Researcher: A methionine in a target helix lies at the centre of this site, on a bacterial PTS EIIB type-2 domain-containing protein. The design is a 77-residue minibinder.

Target: MKVSKIMCACGSGLGSSLMVEMNIQDVLKKMGIEGISVSHSTTSDVKPGAADLFVVGRDLADFIKDVPEEQIIVLQNIIDKNELEEKLREKNIEA

Starting binder: SKYEEYYEQLILIVEYYFDQGLDIEREINYPFETDDPELIKMAKDFLRELKDNPKIKTMKDGLRLLKKYFDKFLENQ

Predicted structure:
């Protein structure tokens, strides 16, 4: 999928959202993908058109109703870099 | 992993340290109610460096430091 912007969010607060953002940037670098903007946001900012791909913690999954499922990654464990990498690879991301 | 709640607690400490000016001296001395000595040692070492290392200036700096310590801890489990 063509991705220019990734947005992440979790219900645990700013620190947890920043951690997920940093992990996404690290995984993208490992995958050799450049040119993607990664940001963190609040639950209220997770809406259609706000990003091309949304990465959210499991606690927020039920609050995201207007975004197509193909544009959403749900992390069961926000500190699990292997889960994140696997799910990002499944999207076949192109910058 | 079974360490997710402790990782989240340390993330919150970093957030409050930079955002609220939390005095972390108590947390350095007693970070967790657990009998896991390796987890306690990692948390103490991390919090000491968070406080004492002048290169750790922002919340992002602190979170990157935490990730370094926790990744190393998980590798040894």

Modeller: That methionine is target M19, which meets binder helices 1 and 4. All structures and binding effects here come from computation, not measurement. Each trial mutates the parent sequence, meaning the best design so far.

Researcher: Binder S1, in a loop, grazes target N77, and E15 on helix 1 hydrogen-bonds to the target's G15 backbone. Is binding lower or higher after S1Y/E15F?

Modeller: Much lower, by prediction, with no reliable pose. Phenylalanine cannot make that hydrogen bond, which may explain it, though S1Y could contribute.

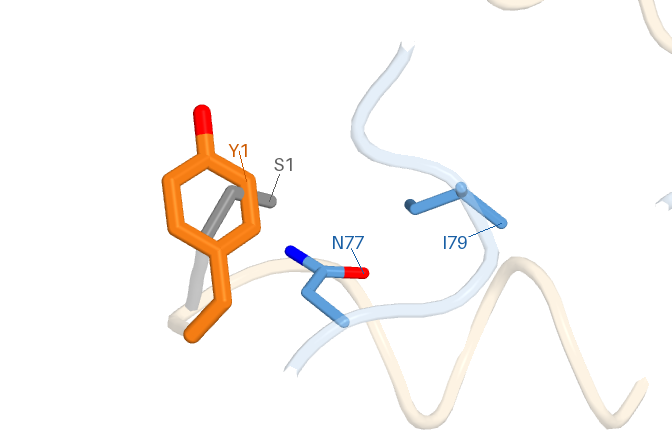
S1Y overlaid on the parent pose near target N77 and I79, with the old side chain gray, the new orange and target residues blue. Throughout, dashed lines are the polar contacts of just the one model drawn; some don't hold up in repeat predictions, and the text doesn't count them.

Researcher: On binder helix 4, L63 rests against target G15, L18, M19 and M22, while L66 brushes M19. Does L63M/L66Y improve binding, or is it a liability?

Modeller: It's a predicted liability. The placement is uncertain; perhaps the longer side chains fit poorly against the target helix.

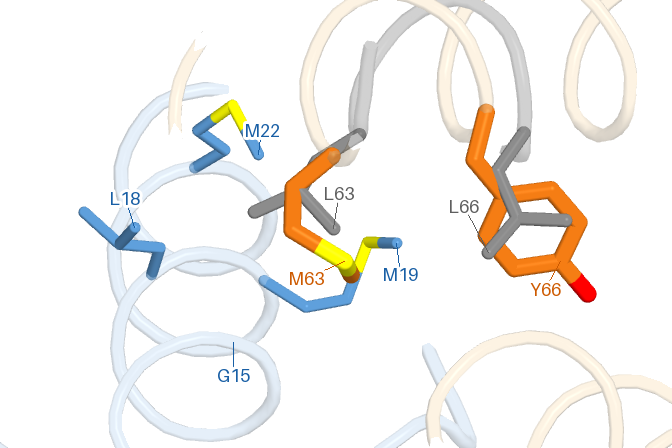
L63M/L66Y beside target G15, L18, M19 and M22.

Researcher: Binder I11, on helix 1, shares target G15 and M19 with L63. Is I11L/L63S an improvement over the parent sequence?

Modeller: No, it's modelled as a large step backward, without a dependable pose. Small, polar serine probably leaves the hydrophobic patch uncovered, although I11L may also matter.

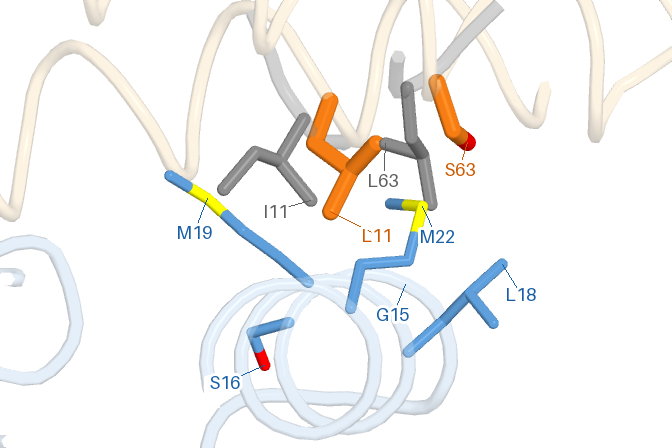
I11L/L63S beside target G15, L18, M19 and M22.

Researcher: Binder I11 touches target G15 and M19. K67, on helix 4, touches target M19, pairs with D26 and lies against the similarly charged K81. Is I11M/K67R beneficial, detrimental or neutral?

Modeller: Detrimental, in the prediction. M11 adds target S16, and R67 adds a hydrogen bond to target N23 while remaining near K81. The added contacts don't explain the decline.

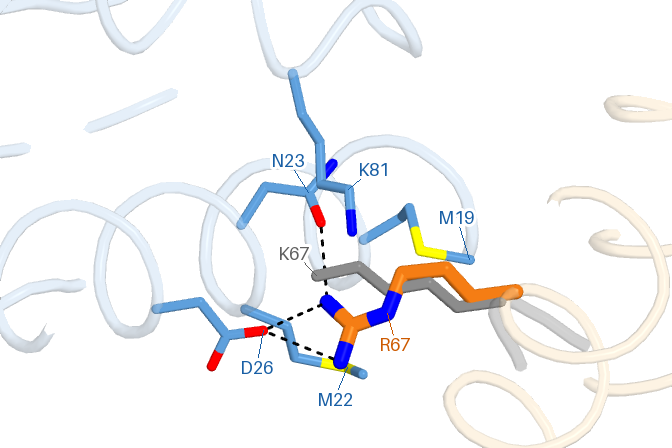
K67R beside target M19, N23, D26 and K81.

Researcher: Binder D19, on helix 1, has no consistent partner, while K67 sits by target M19, D26 and K81. Say whether D19E/K67Q raises binding.

Modeller: It does, greatly, in the model, and this becomes the parent sequence. E19 reaches target L14, while Q67 keeps target M19 and hydrogen-bonds to N23. Longer reach and less repulsion from K81 may outweigh losing the salt bridges from binder positions 67 and 60 to target D26 and E21, respectively. Neither mutation can be credited alone.

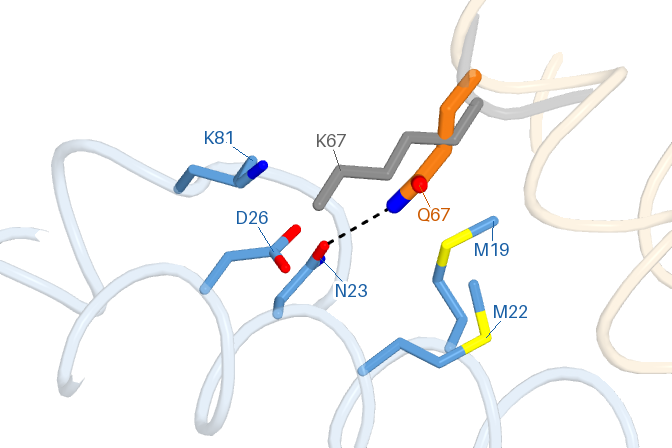
K67Q beside target M19, N23, D26 and K81.

Researcher: Binder S1 skims target N77, and E19 leans on target L14. Does S1A/E19F make the association less stable?

Modeller: Yes, it's predicted to be far less stable. A1 still skims N77, but F19 finds no lasting contact. Losing L14 is the likelier cause; a hydrophobic ring need not reach a hydrophobic neighbour.

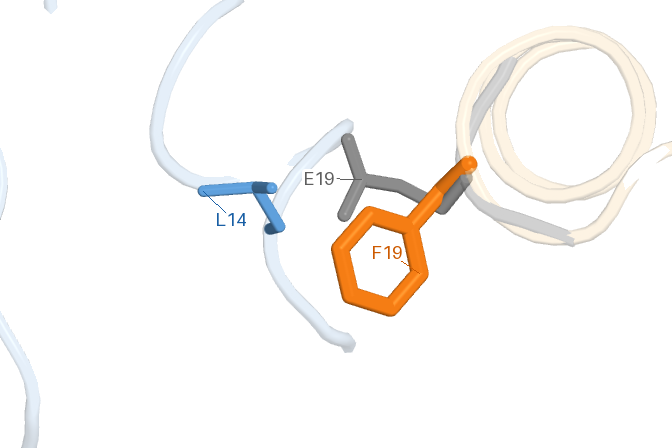
E19F beside target L14.

Researcher: Binder E15 contacts target L14 and hydrogen-bonds to G15, while L63 covers the patch around target M19. Is binding lower or higher after E15W/L63G?

Modeller: Far lower, as computed, and no convincing pose emerges. Removing both the carboxylate and the leucine side chain plausibly costs polar and hydrophobic anchoring together.

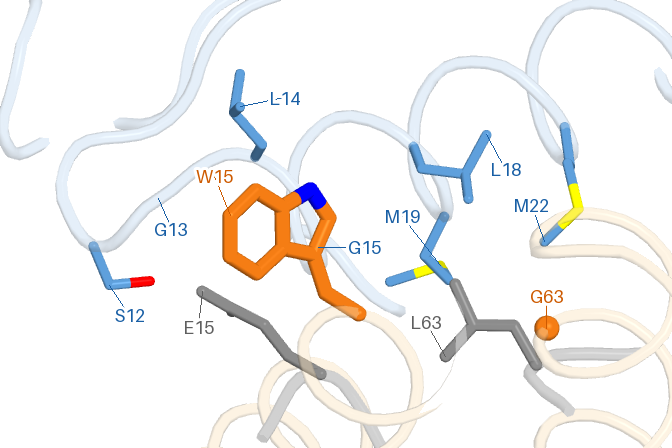
E15W/L63G beside target L14, G15, L18, M19 and M22.

Researcher: Binder E8, on helix 1, hardly reaches target I78, and L63 lies on target G15, L18, M19 and M22. Does E8L/L63F improve binding, or is it a liability?

Modeller: It's a serious liability in the model. L8 contacts I78 and F63 keeps leucine's partners, but binder Y7 loses target M19 and binder E19 loses target L14. The bulky ring may push helix 1 out of position.

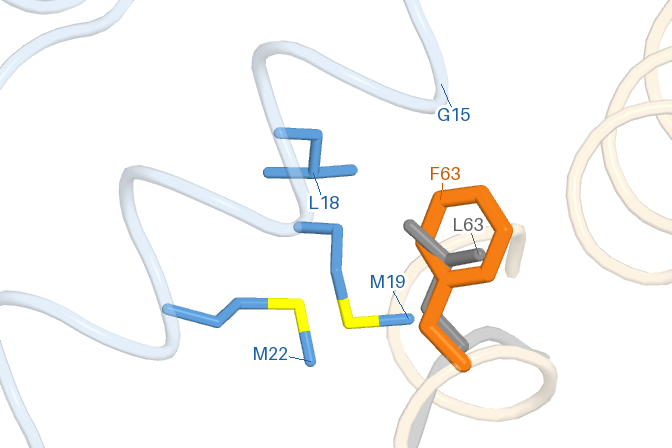
L63F beside target G15, L18, M19 and M22.

Researcher: Binder I11 meets target G15 and M19, and Q67 meets target M19 and N23. Is I11Q/Q67R an improvement over the parent sequence?

Modeller: No, predicted binding falls sharply, leaving the pose unresolved. A polar amide probably suits that nonpolar spot badly, and arginine may restore repulsion from target K81.

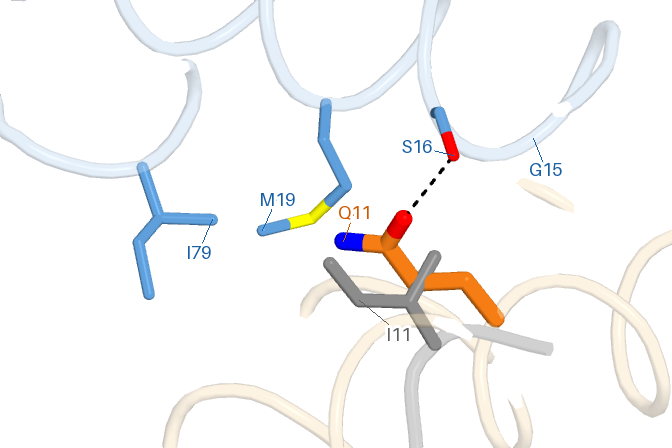
I11Q beside target G15, S16, M19 and I79.

Researcher: Binder E4, on helix 1, pairs with target R58 and touches N77 and I79. K60, on helix 4, touches target M22. Choose a label for E4D/K60R: beneficial, detrimental or neutral.

Modeller: Beneficial, by prediction, and both mutations enter the parent sequence. D4 gives up R58 but keeps I79 and hydrogen-bonds to N77. R60 lies across target L18 and M22, forms a salt bridge with E21 and hydrogen-bonds to Q25. Binder E8 also gains target I79. Arginine seems suited to a hydrophobic patch with a polar rim, though either mutation could drive the gain.

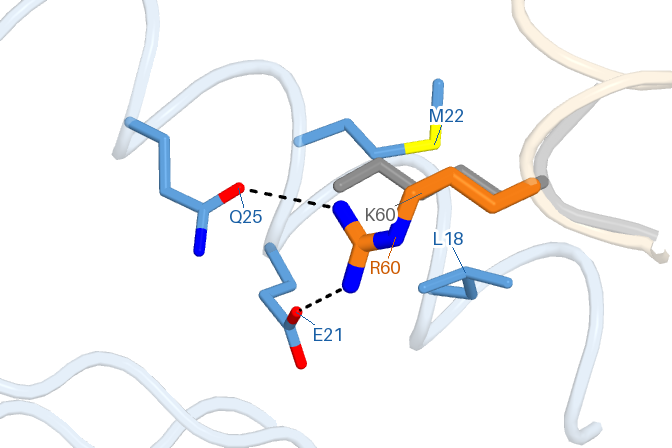
K60R beside target L18, E21, M22 and Q25.

Researcher: Binder E8 now rests on target I79, while F32, in a binder loop, has no regular target contact. Say whether E8L/F32L raises binding.

Modeller: It doesn't; computed binding is about flat, so the parent sequence stays. L8 adds target I78 and L32 remains unengaged. Extra hydrophobic contact here apparently offers little.

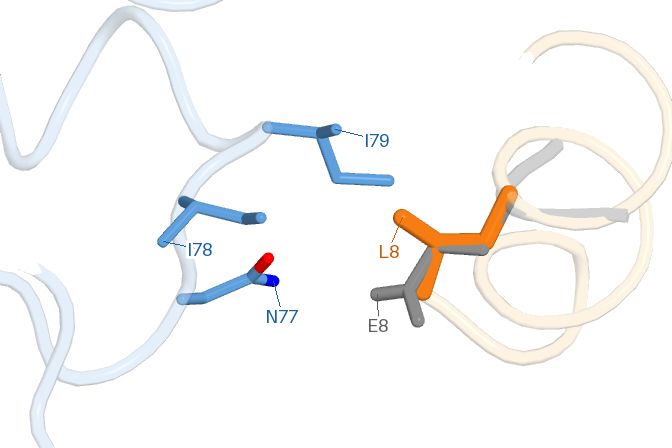
E8L beside target N77, I78 and I79.

Researcher: Binder D4 engages target N77 and I79, and R60 spans target L18, E21, M22 and Q25. Does D4A/R60P make the association less stable?

Modeller: Yes, much less stable in the model, with no trustworthy placement. Both polar side chains disappear, and proline may distort helix 4.

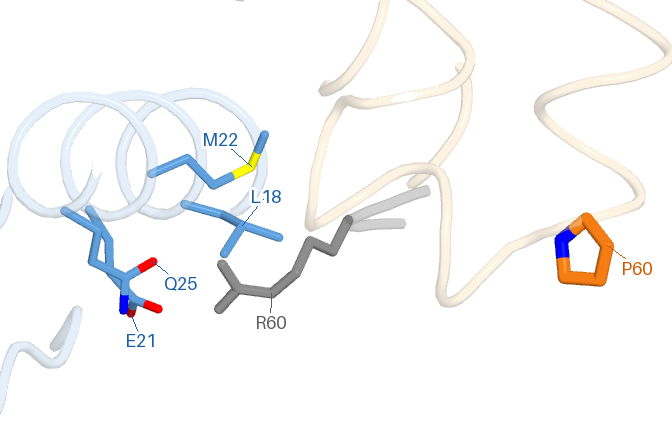
R60P overlaid on the parent pose near target L18, E21, M22 and Q25.

Researcher: Binder D4 hydrogen-bonds to target N77, and I11 sits on target G15 and M19. Is binding lower or higher after D4E/I11M?

Modeller: It's expected to be much lower. E4 touches N77 without the hydrogen bond, M11 trades G15 for target I79, and binder E8 loses I79. Both trials containing I11M decline, suggesting that branched isoleucine fits better, though neither isolates it.

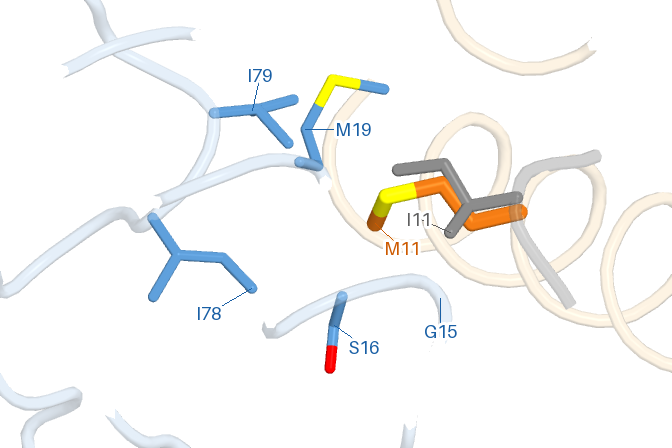
I11M beside target G15, M19 and I79.

Researcher: Binder R60 and L63 share target L18 and M22, with R60 also reaching target E21 and Q25. Does R60M/L63M improve binding, or is it a liability?

Modeller: It's a major predicted liability. M60 keeps only the hydrophobic contacts, M63 loses L18, and binder Q67 loses target M19. Hydrophobic contact alone may be insufficient at position 60.

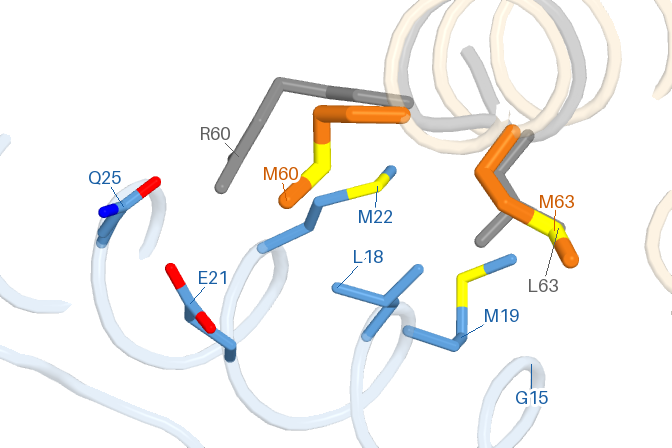
R60M/L63M beside target L18, M19, E21, M22 and Q25.

Researcher: Binder E19 touches target L14, and Q67 holds target M19 and N23. Is E19G/Q67T an improvement over the parent sequence?

Modeller: No, it's a computed step backward. G19 loses L14, and T67 only brushes M19, without the N23 hydrogen bond. Both replacements seem too short.

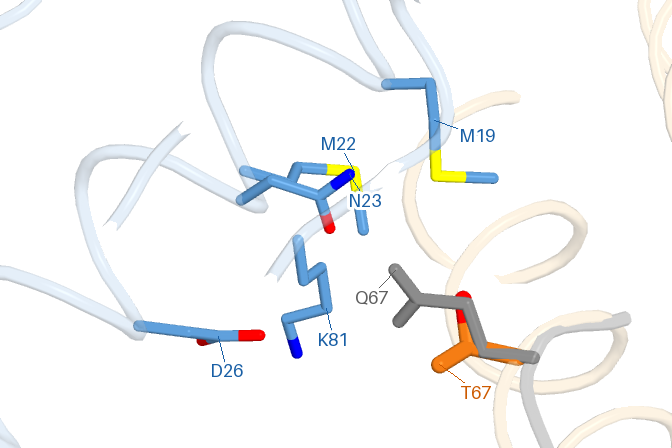
Q67T beside target M19, N23, D26 and K81.

Researcher: Binder R60 has polar links to target E21 and Q25, as Q67 does to target N23. Which label fits R60W/Q67I: beneficial, detrimental or neutral?

Modeller: Strongly detrimental, as modelled. W60 touches arginine's partners and I67 touches target M19 and M22, but those polar links vanish. Binder D71 gains a salt bridge to target K81, while binder E15 and E19 lose target L14, and E8 loses target I79. Nonpolar bulk probably unsettles the fit.

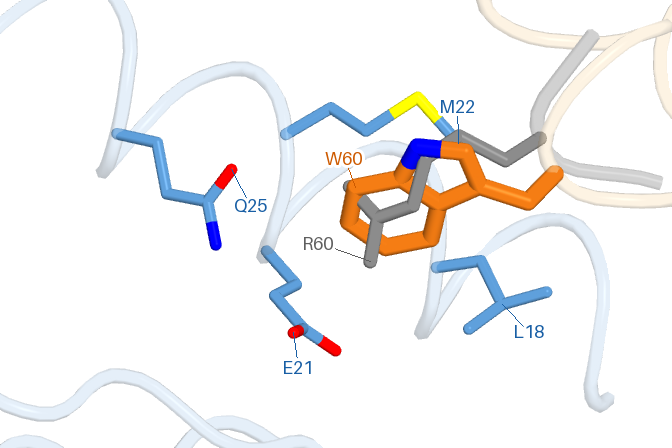
R60W beside target L18, E21, M22 and Q25.

Researcher: Binder R60 also covers target L18 and M22, and Q67 covers target M19. Say whether R60N/Q67T raises binding.

Modeller: It doesn't; it lowers predicted binding greatly. N60 and T67 make only glancing contacts, and binder Y7 loses target M19. Polarity without length appears inadequate.

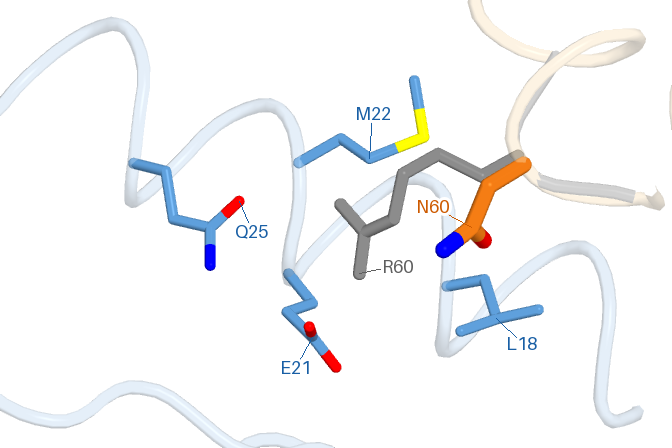
R60N beside target L18, E21, M22 and Q25.

Researcher: Binder D4 meets target N77 and I79, while R60 meets target L18, E21, M22 and Q25. Does D4R/R60K make the association less stable?

Modeller: Yes, less stable by prediction. R4 touches N77 and I79 and hydrogen-bonds to the target's Q76 backbone, but K60 retains only M22, and binder E8 loses I79. Positive charge alone seemingly cannot replace arginine's forked tip, though D4R may share the blame.

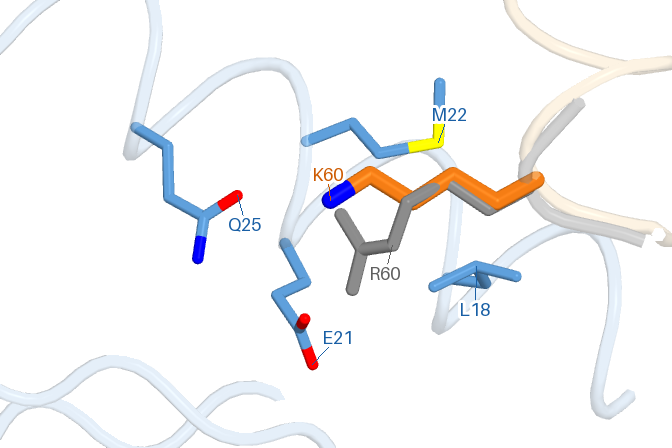
R60K beside target L18, E21, M22 and Q25.

Researcher: Which design is best overall?

Modeller: The one carrying E4D/D19E/K60R/K67Q. It has a confidently modelled interface and is predicted to bind far better than the start.

Final binder: SKYDEYYEQLILIVEYYFEQGLDIEREINYPFETDDPELIKMAKDFLRELKDNPKIKTMRDGLRLLQKYFDKFLENQ

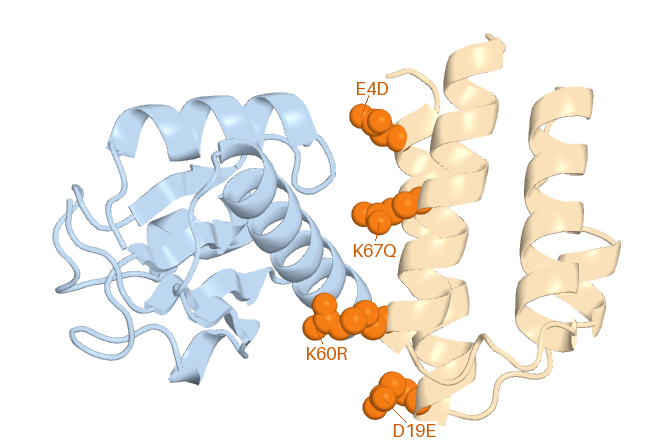
The final complex, with the target pale blue, the binder pale orange and side chains that differ from the start as orange spheres.

Researcher: What does this target want from a binder?

Modeller: The predictions favor a hydrophobic centre, with binder I11 and L63 over target G15 and M19, flanked by binder Y7 and M59, which no trial varies. On helix 1, they favor D4 hydrogen-bonding to target N77, E15 to the target's G15 backbone, and E19 reaching target L14. On helix 4, they favor long polar side chains: R60 crossing target L18 and M22 to E21 and Q25, and neutral Q67 meeting target N23, while unchanged binder R64 pairs with target D26.

They disfavor replacing binder I11 or L63, aromatic rings at positions 15, 19 or 60, shorter side chains at 60 or 67, and positive charge at 67 near target K81. Because the mutations come in pairs, each single-position preference remains an inference.